A binder at this site had to pair with exposed strand backbone, cover hydrophobic side chains and accommodate charges of both signs, all on one patch of surface. The target was a cupin domain-containing protein from Verrucomicrobiota, possibly a single domain of it, and the binder was a nanobody.

Target sequence: MNTLLSPTEPGHLSLLAPVATTTHGIVSRAVITTPALRLTLFHFAVGQELSEHTSKARAIVQILTGGCRFTVNGTAHELRAGDLLAMPPRAPHSVFATEAFSMLLTQITEPAATETAAPAATAAPSAR

Starting nanobody: QWQLVESGGGLVQAGGSLRLSCTASGFSVSNAIMGWYRQTAGNEREWVAFISREGDTFYADSVKGRFTISRDNAKNTVYLQMNSLKPEDTAVYYCAAIVFVPVGGEYLINNYWGQGTPVTVSS

Structure prediction before any mutation:
């Protein structure tokens, strides 16, 4: 799968192209993929949906054009261009296109939670 | 044609067990996010469990410790093992898939739903 940007070289692109309504379906395109980071551009035709699901990644959604209903942990958020939604790891979410829309999804794989057998890895910062 | 067929629903007494099956055709279950949802009359569908393409499993709080989702790639089938069933688990159970199809440097993403399999848990 070719990505739009190299993970190892500088680059840029415009995500805010004027968008003709996508006539069918949901399309995604990888912008950058590394072991720790995935950046994916999505286009939804009006009325399209992604069923509720989750992942281990921390995720940030930025709506670029149009609008959607984005439901996270059972709470619906009506989003439109310029809005940003943050999702912690393992939060169930679904998406419904209230109009044709595009979004940028940033997924970050964070280091695993602490292990009980690794004191330095299990130490929490002192709350003070 | 891409299809999901659920089976294994039925009537069971409280405290009992039931295993639901969802067999896919047209795509490999290992290349999709596979899930189970349930719906009672007059209510919205709620998610129950799902398994990622990487094999990670996730459960709704109401079923943790009682239900187990699993996948058999050789049979192209996903299962929901339901133990310690309660009357509150009575619902129509649906299998669903989010399938990623590579096309020309992009992915086409499709949602598919099964027809549902009813489960009734009696006291």
């Amino acid at each position: 799968m070719n990505t739009l940007l190299s993970p190892t070289e500088p680059g840029h692109l415009s995500l805010l192209a004027p968008v003709a309504t996508t006539t069918h379906g949901i399309v995604s395109r990888a912008v950058i993929t590394t072991p720790a980071l995935r950046l994916t551009l999505f286009h939804f035709a009006v009325g399209q949906e992604l069923s509720e699901h989750t992942s281990k990644a921390r995720a940030i959604v930025q709506i670029l054009t149009g609008g959607c209903r984005f439901t996270v942990n059972g709470t619906a958020h009506e989003l439109r261009a310029g809005d940003l939604l943050a999702m912690p790891p393992r939060a169930p979410h679904s998406v419904f296109a209230t109009e044709a829309f595009s979004m940028l999804l940033t997924q970050i794989t964070e280091p695993a939670a602490t292990e009980t057998a690794a004191p330095a890895a299990t130490a929490a910062p002192s709350a003070r | 044609q891409w299809q999901l067929v659920e089976s294994g629903g039925g009537l069971v007494q409280a405290g009992g067990s039931l295993r639901l099956s969802c067999t896919a055709s047209g795509f490999s279950v290992s290349n999709a996010i596979m899930g189970w949802y349930r719906q009672t009359a007059g209510n919205e569908r709620e998610w129950v469990a799902f398994i990622s393409r990487e094999g990670d499993t996730f459960y709704a709080d109401s079923v943790k410790g009682r239900f187990t989702i699993s996948r058999d790639n050789a049979k192209n089938t996903v299962y929901l093992q339901m133990n310690s069933l309660k009357p509150e688990d009575t619902a129509v159970y649906y299998c669903a898939a989010i399938v990623f199809v590579p096309v020309g440097g992009e992915y086409l993403i499709n949602n598919y739903w099964g027809q549902g399999t009813p489960v009734t848990v009696s006291s």

Every structure and outcome here came from computation, and no affinity was measured. Numbering is sequential along each chain, with no antibody scheme applied.

## Design 1: I98→T

The CDR3 swap I98→T was computed to be strongly unfavorable. Isoleucine had rested against target L50 and H53, whereas the threonine variant could not be placed reliably. A smaller, more polar side chain probably covered that patch poorly.

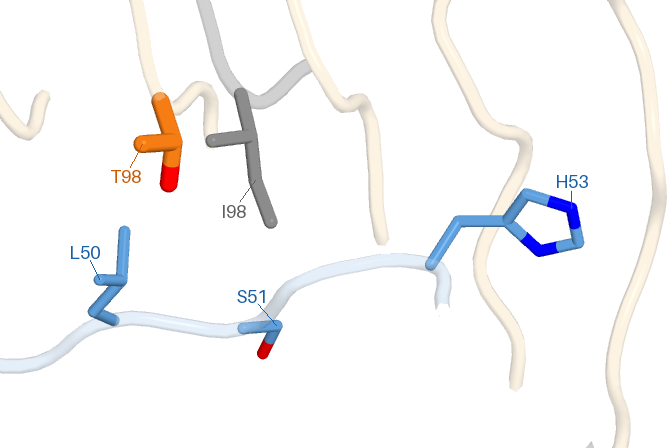
I98→T, with the old side chain in gray, the new one in orange and target L50, S51 and H53 in blue. These views use one predicted model apiece and draw its polar contacts as dashes; the description keeps to bonds found in a majority of the models.

## Design 2: I98→K

With I98→K, predicted binding was far weaker than for the starting nanobody. Again no dependable pose emerged. Lysine may have brought a charge into a spot suited to hydrocarbon, beside target L50.

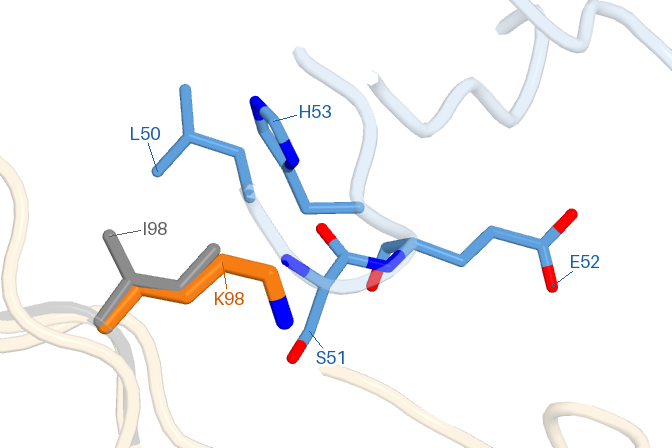
I98→K laid onto the earlier pose, near target L50, S51, E52 and H53.

## Design 3: I109→T + N111→Q

Two CDR3 swaps, I109→T + N111→Q, weakened predicted binding. T109 kept the main-chain hydrogen bond to target I26 but no longer reached target F42. Q111 still bonded to target S51, while losing target L50 and a bond to the target's E49 backbone. Either swap could have been responsible.

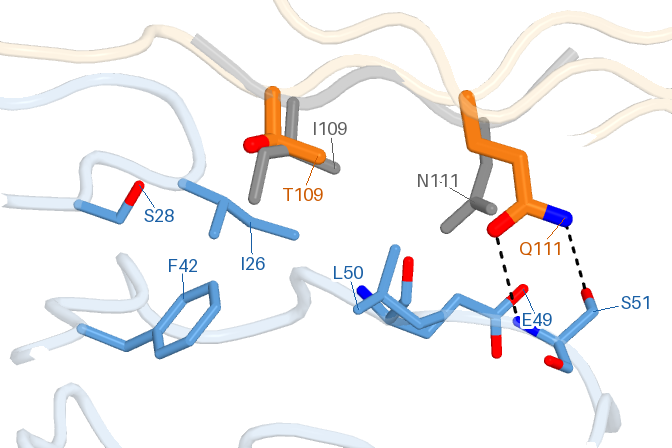
I109→T + N111→Q, with target I26, F42 and E49 to S51.

## Design 4: I33→Y + Y107→Q

I33→Y + Y107→Q was computed to be favorable and became the baseline. In CDR1, tyrosine took over the contact with target H53, perhaps offering its ring a broader surface. In CDR3, glutamine gave up contact with target M1 but preserved the backbone pairing with target S28.

The pose also shifted. Binder G105 and W113 gained hydrogen bonds to target R29 and E49 respectively, N111 lost its bond to the target's E49 backbone, and binder R53 no longer sat near the like-charged target R38. This design alone could not apportion the credit.

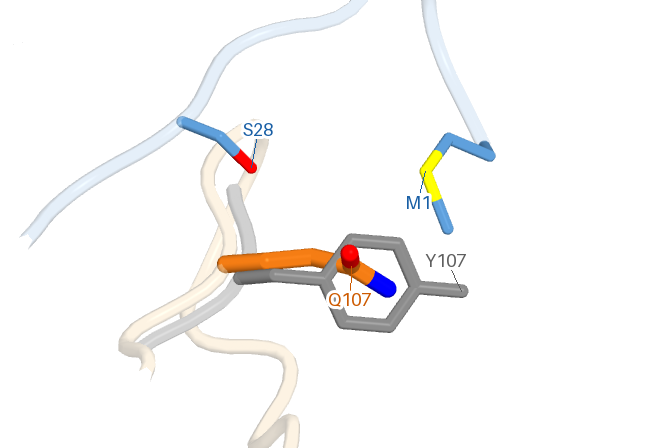
Y107→Q beside target M1 and S28.

## Design 5: I98→L

Predicted binding was much weaker after I98→L. The isoleucine's contacts with target L50 and H53 gave way to an uncertain pose. Since leucine has the same size and similar hydrophobicity, the position of the branch probably mattered.

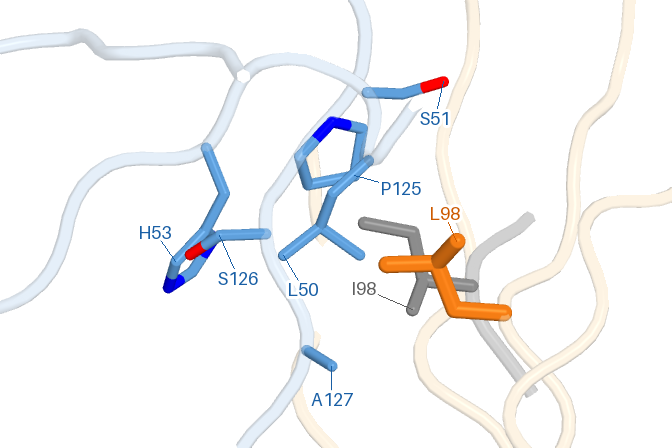
I98→L with target L50, S51 and H53.

## Design 6: N111→D

N111→D came out unfavorable in the computation. Aspartate kept both hydrogen bonds to target S51 but lost asparagine's packing along target E49 to S51. The pose moved, and binder W113 lost its bond to target E49. Repulsion between the two acids was a plausible cause.

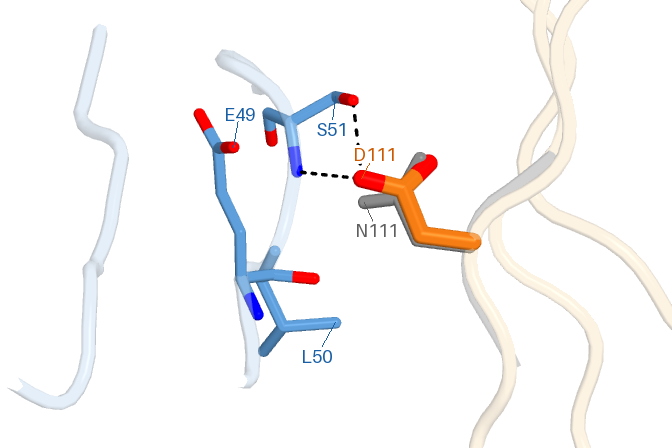
N111→D alongside target E49, L50 and S51.

## Design 7: I98→L + L108→I

For I98→L + L108→I, predicted binding was far weaker, with no trustworthy pose. L108 in CDR3 had only grazed target I26 and V27. I98→L had already done comparable damage alone, and the second swap did not rescue it.

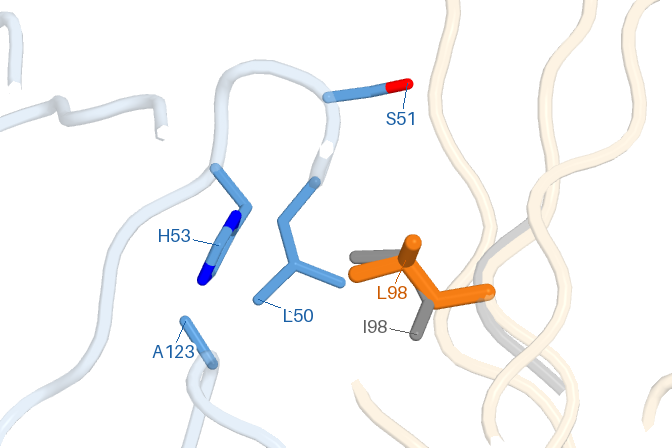
The I98→L swap of this pair, near target L50, S51 and H53.

## Design 8: F50→H

In CDR2, F50→H was computed to be unfavorable. Phenylalanine had lain against target H53 and T54. Histidine kept the first contact and traded the second for a hydrogen bond to the T54 backbone, while binder G105 lost its bond to target R29. The new polar contact apparently did not repay those losses.

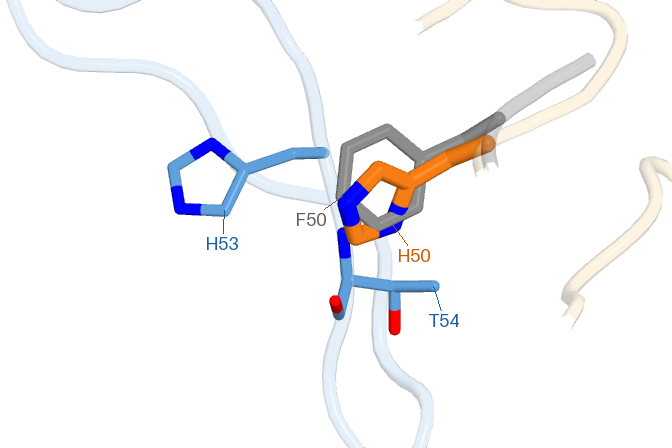
F50→H next to target H53 and T54.

## Design 9: G105→D

G105→D in CDR3 made predicted binding stronger and was carried forward. Glycine had offered only a backbone hydrogen bond to target R29. Aspartate retained it, added a salt bridge to that arginine, bonded to the backbone of target N2 and nestled against both residues. A short acid seemed well placed to use a positive charge that glycine could not engage.

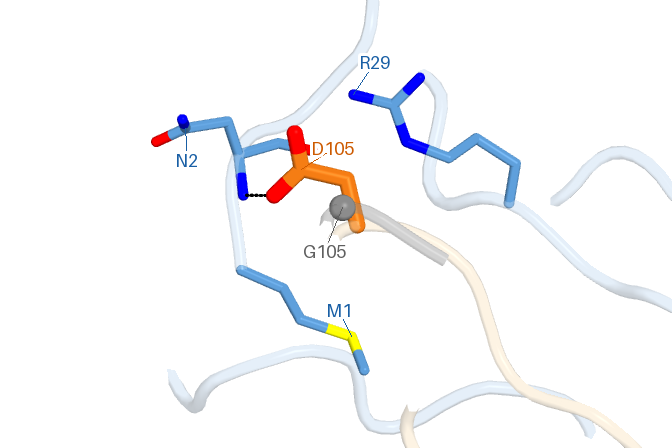
G105→D with target M1, N2 and R29.

## Design 10: D105→E + Q107→L

D105→E + Q107→L gave weaker predicted binding than the new baseline. Glutamate, one carbon longer, still touched target N2 and R29 but lost the salt bridge and the N2 hydrogen bond. Leucine held the backbone pairing with target S28 while dropping contacts with target M1 and A124. A misplaced carboxylate would explain the result, though neither swap was tested alone.

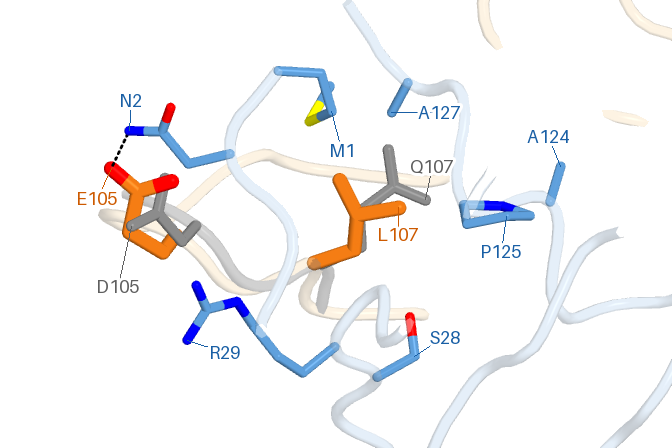
D105→E + Q107→L among target M1, N2, S28, R29 and A124.

## Design 11: Y33→F + F50→K

The pair Y33→F + F50→K was computed to be highly unfavorable and left no reliable pose. Both original rings had touched target H53, and F50 also met target T54. Replacing a ring with a flexible cation was a bigger chemical change than removing a hydroxyl, but the two effects could not be separated.

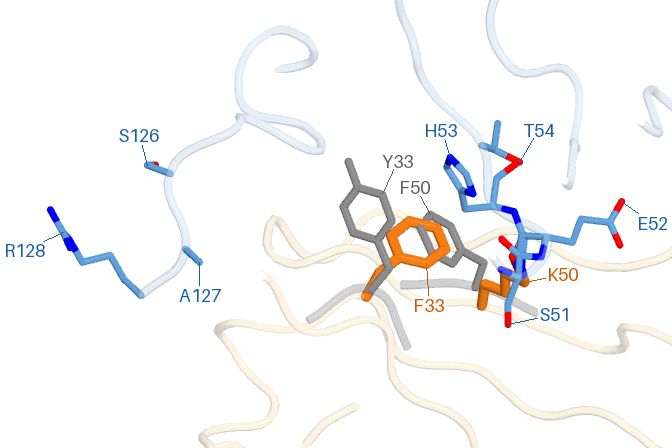
Y33→F + F50→K around target S51 to T54.

## Design 12: F100→I + I109→F

Predicted binding weakened with F100→I + I109→F. CDR3 position 100 made no lasting target contact with either side chain. F109 kept the contacts with target I26 and F42 and added target L50, but binder Y33 lost target H53, and N111 lost target E49. The larger ring may have displaced other parts of the interface, or the swap at 100 may have reshaped the loop.

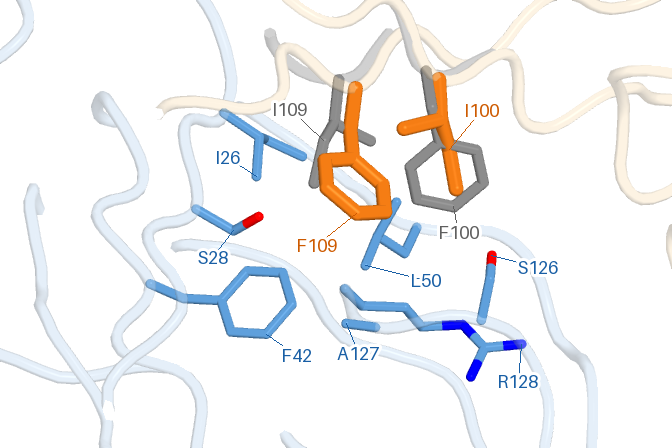
F100→I + I109→F, with target I26, S28, F42 and L50.

## Design 13: F58→D

With F58→D in CDR2, predicted binding was much stronger, and this became the baseline. Phenylalanine had spread across target T54, S55, K56 and R90. Aspartate touched less of that surface but formed a hydrogen bond to T54 and a salt bridge with R90, while binder W47 gained contact with target T54. These polar, basic loops seemed to prefer a complementary charge to a nonpolar cover.

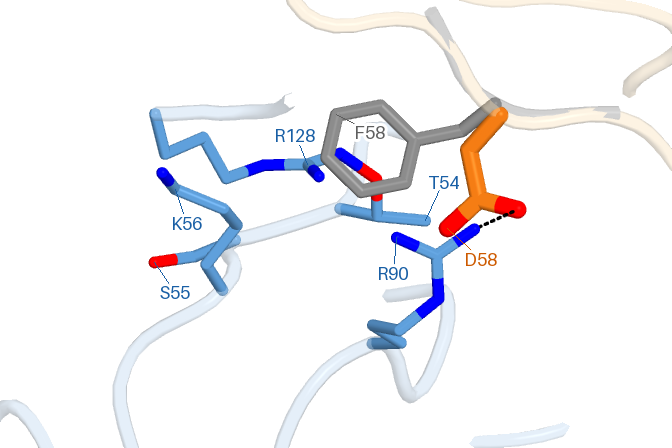
F58→D facing target T54, S55, K56 and R90.

## Design 14: N111→D

On the updated baseline, N111→D was again computed to be unfavorable. Aspartate stayed against target L50 and S51 and kept its hydrogen bonds, but lost contact with target E49. In the framework, W113 again lost its bond to target E49, and Y37 let go of target S51. The recurring losses at E49 supported charge repulsion as the cause.

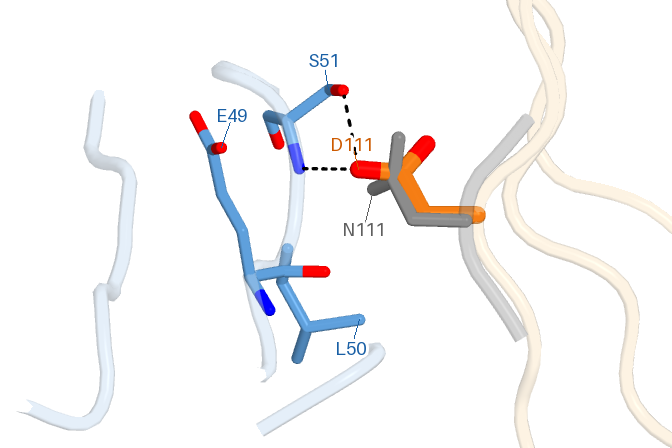
N111→D beside target E49, L50 and S51.

## Design 15: Q107→Y

The reversion Q107→Y left predicted binding about the same, so glutamine stayed. Both residues touched target M1 and paired with target S28 through the backbone. This hinted that I33→Y had supplied the gain in design 4, although the background had since changed.

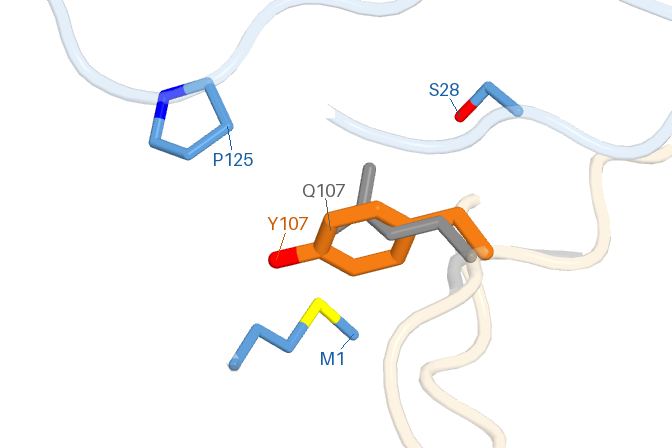
Q107→Y near target M1, S28 and P125.

## Design 16: I109→R

I109→R made predicted binding far weaker. Arginine preserved the backbone bond to target I26 and the packing against target I26 and F42, and even added a hydrogen bond to target S28. The contacts therefore did not explain the drop. One possibility was the cost of stripping water from a charge on a hydrophobic patch.

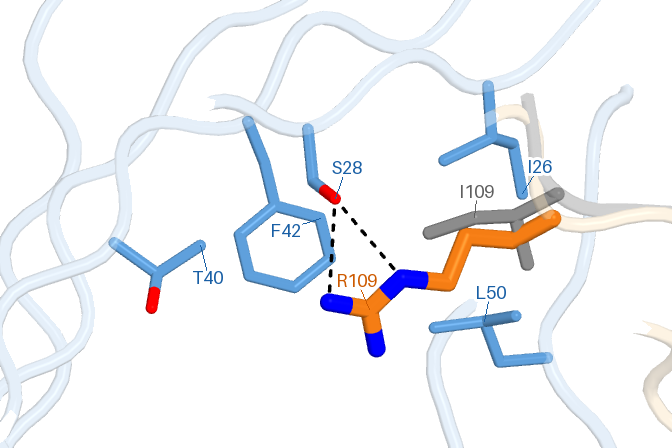
I109→R with target I26, S28, T40, F42 and L50.

## Design 17: S52→G

S52→G in CDR2 was computed to be roughly neutral and was not kept. Neither residue held a consistent target contact. Nearby, binder T57 gained a backbone hydrogen bond to target R90, while binder D56 lost its salt bridge with target K56, changes that may have offset each other.

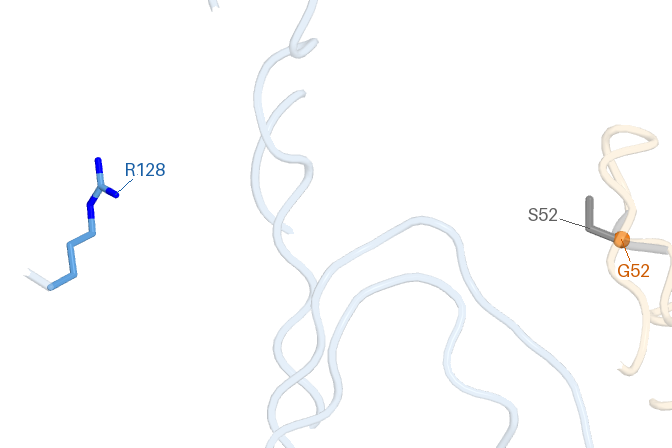
S52→G with target R128.

## The final design

The best nanobody was design 13, carrying I33→Y + F58→D + G105→D + Y107→Q. Its predicted binding was much stronger than at the start, and its interface was modelled with confidence.

Final sequence: QWQLVESGGGLVQAGGSLRLSCTASGFSVSNAYMGWYRQTAGNEREWVAFISREGDTDYADSVKGRFTISRDNAKNTVYLQMNSLKPEDTAVYYCAAIVFVPVGDEQLINNYWGQGTPVTVSS

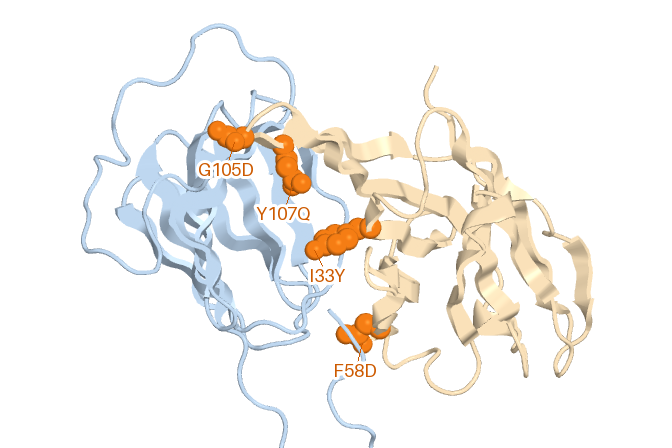
The final complex, with the target in pale blue, the binder in pale orange and the side chains changed from the start as orange spheres.

## What this target wanted

The predictions favored a hydrophobic center. Isoleucine was preferred at binder 98, against target L50 and H53, and at 109, against target I26 and F42. Aromatic Y33 and F50 accompanied target H53. Binder 107 and 109 paired through their backbones with the target strand, with glutamine or tyrosine serving about equally at 107. Framework Y37, W47 and W113 also lined the interface but were never varied.

Around that center, the predictions favored short acids opposite arginines, with D58 facing target R90 and D105 facing target R29. Near target E49 they preferred neutral asparagine at binder 111.

They argued against aspartate at 111, arginine at 109, histidine at 50, and every replacement tried at 98, even leucine. Added charge was computed to help only where it met an opposite charge on the target.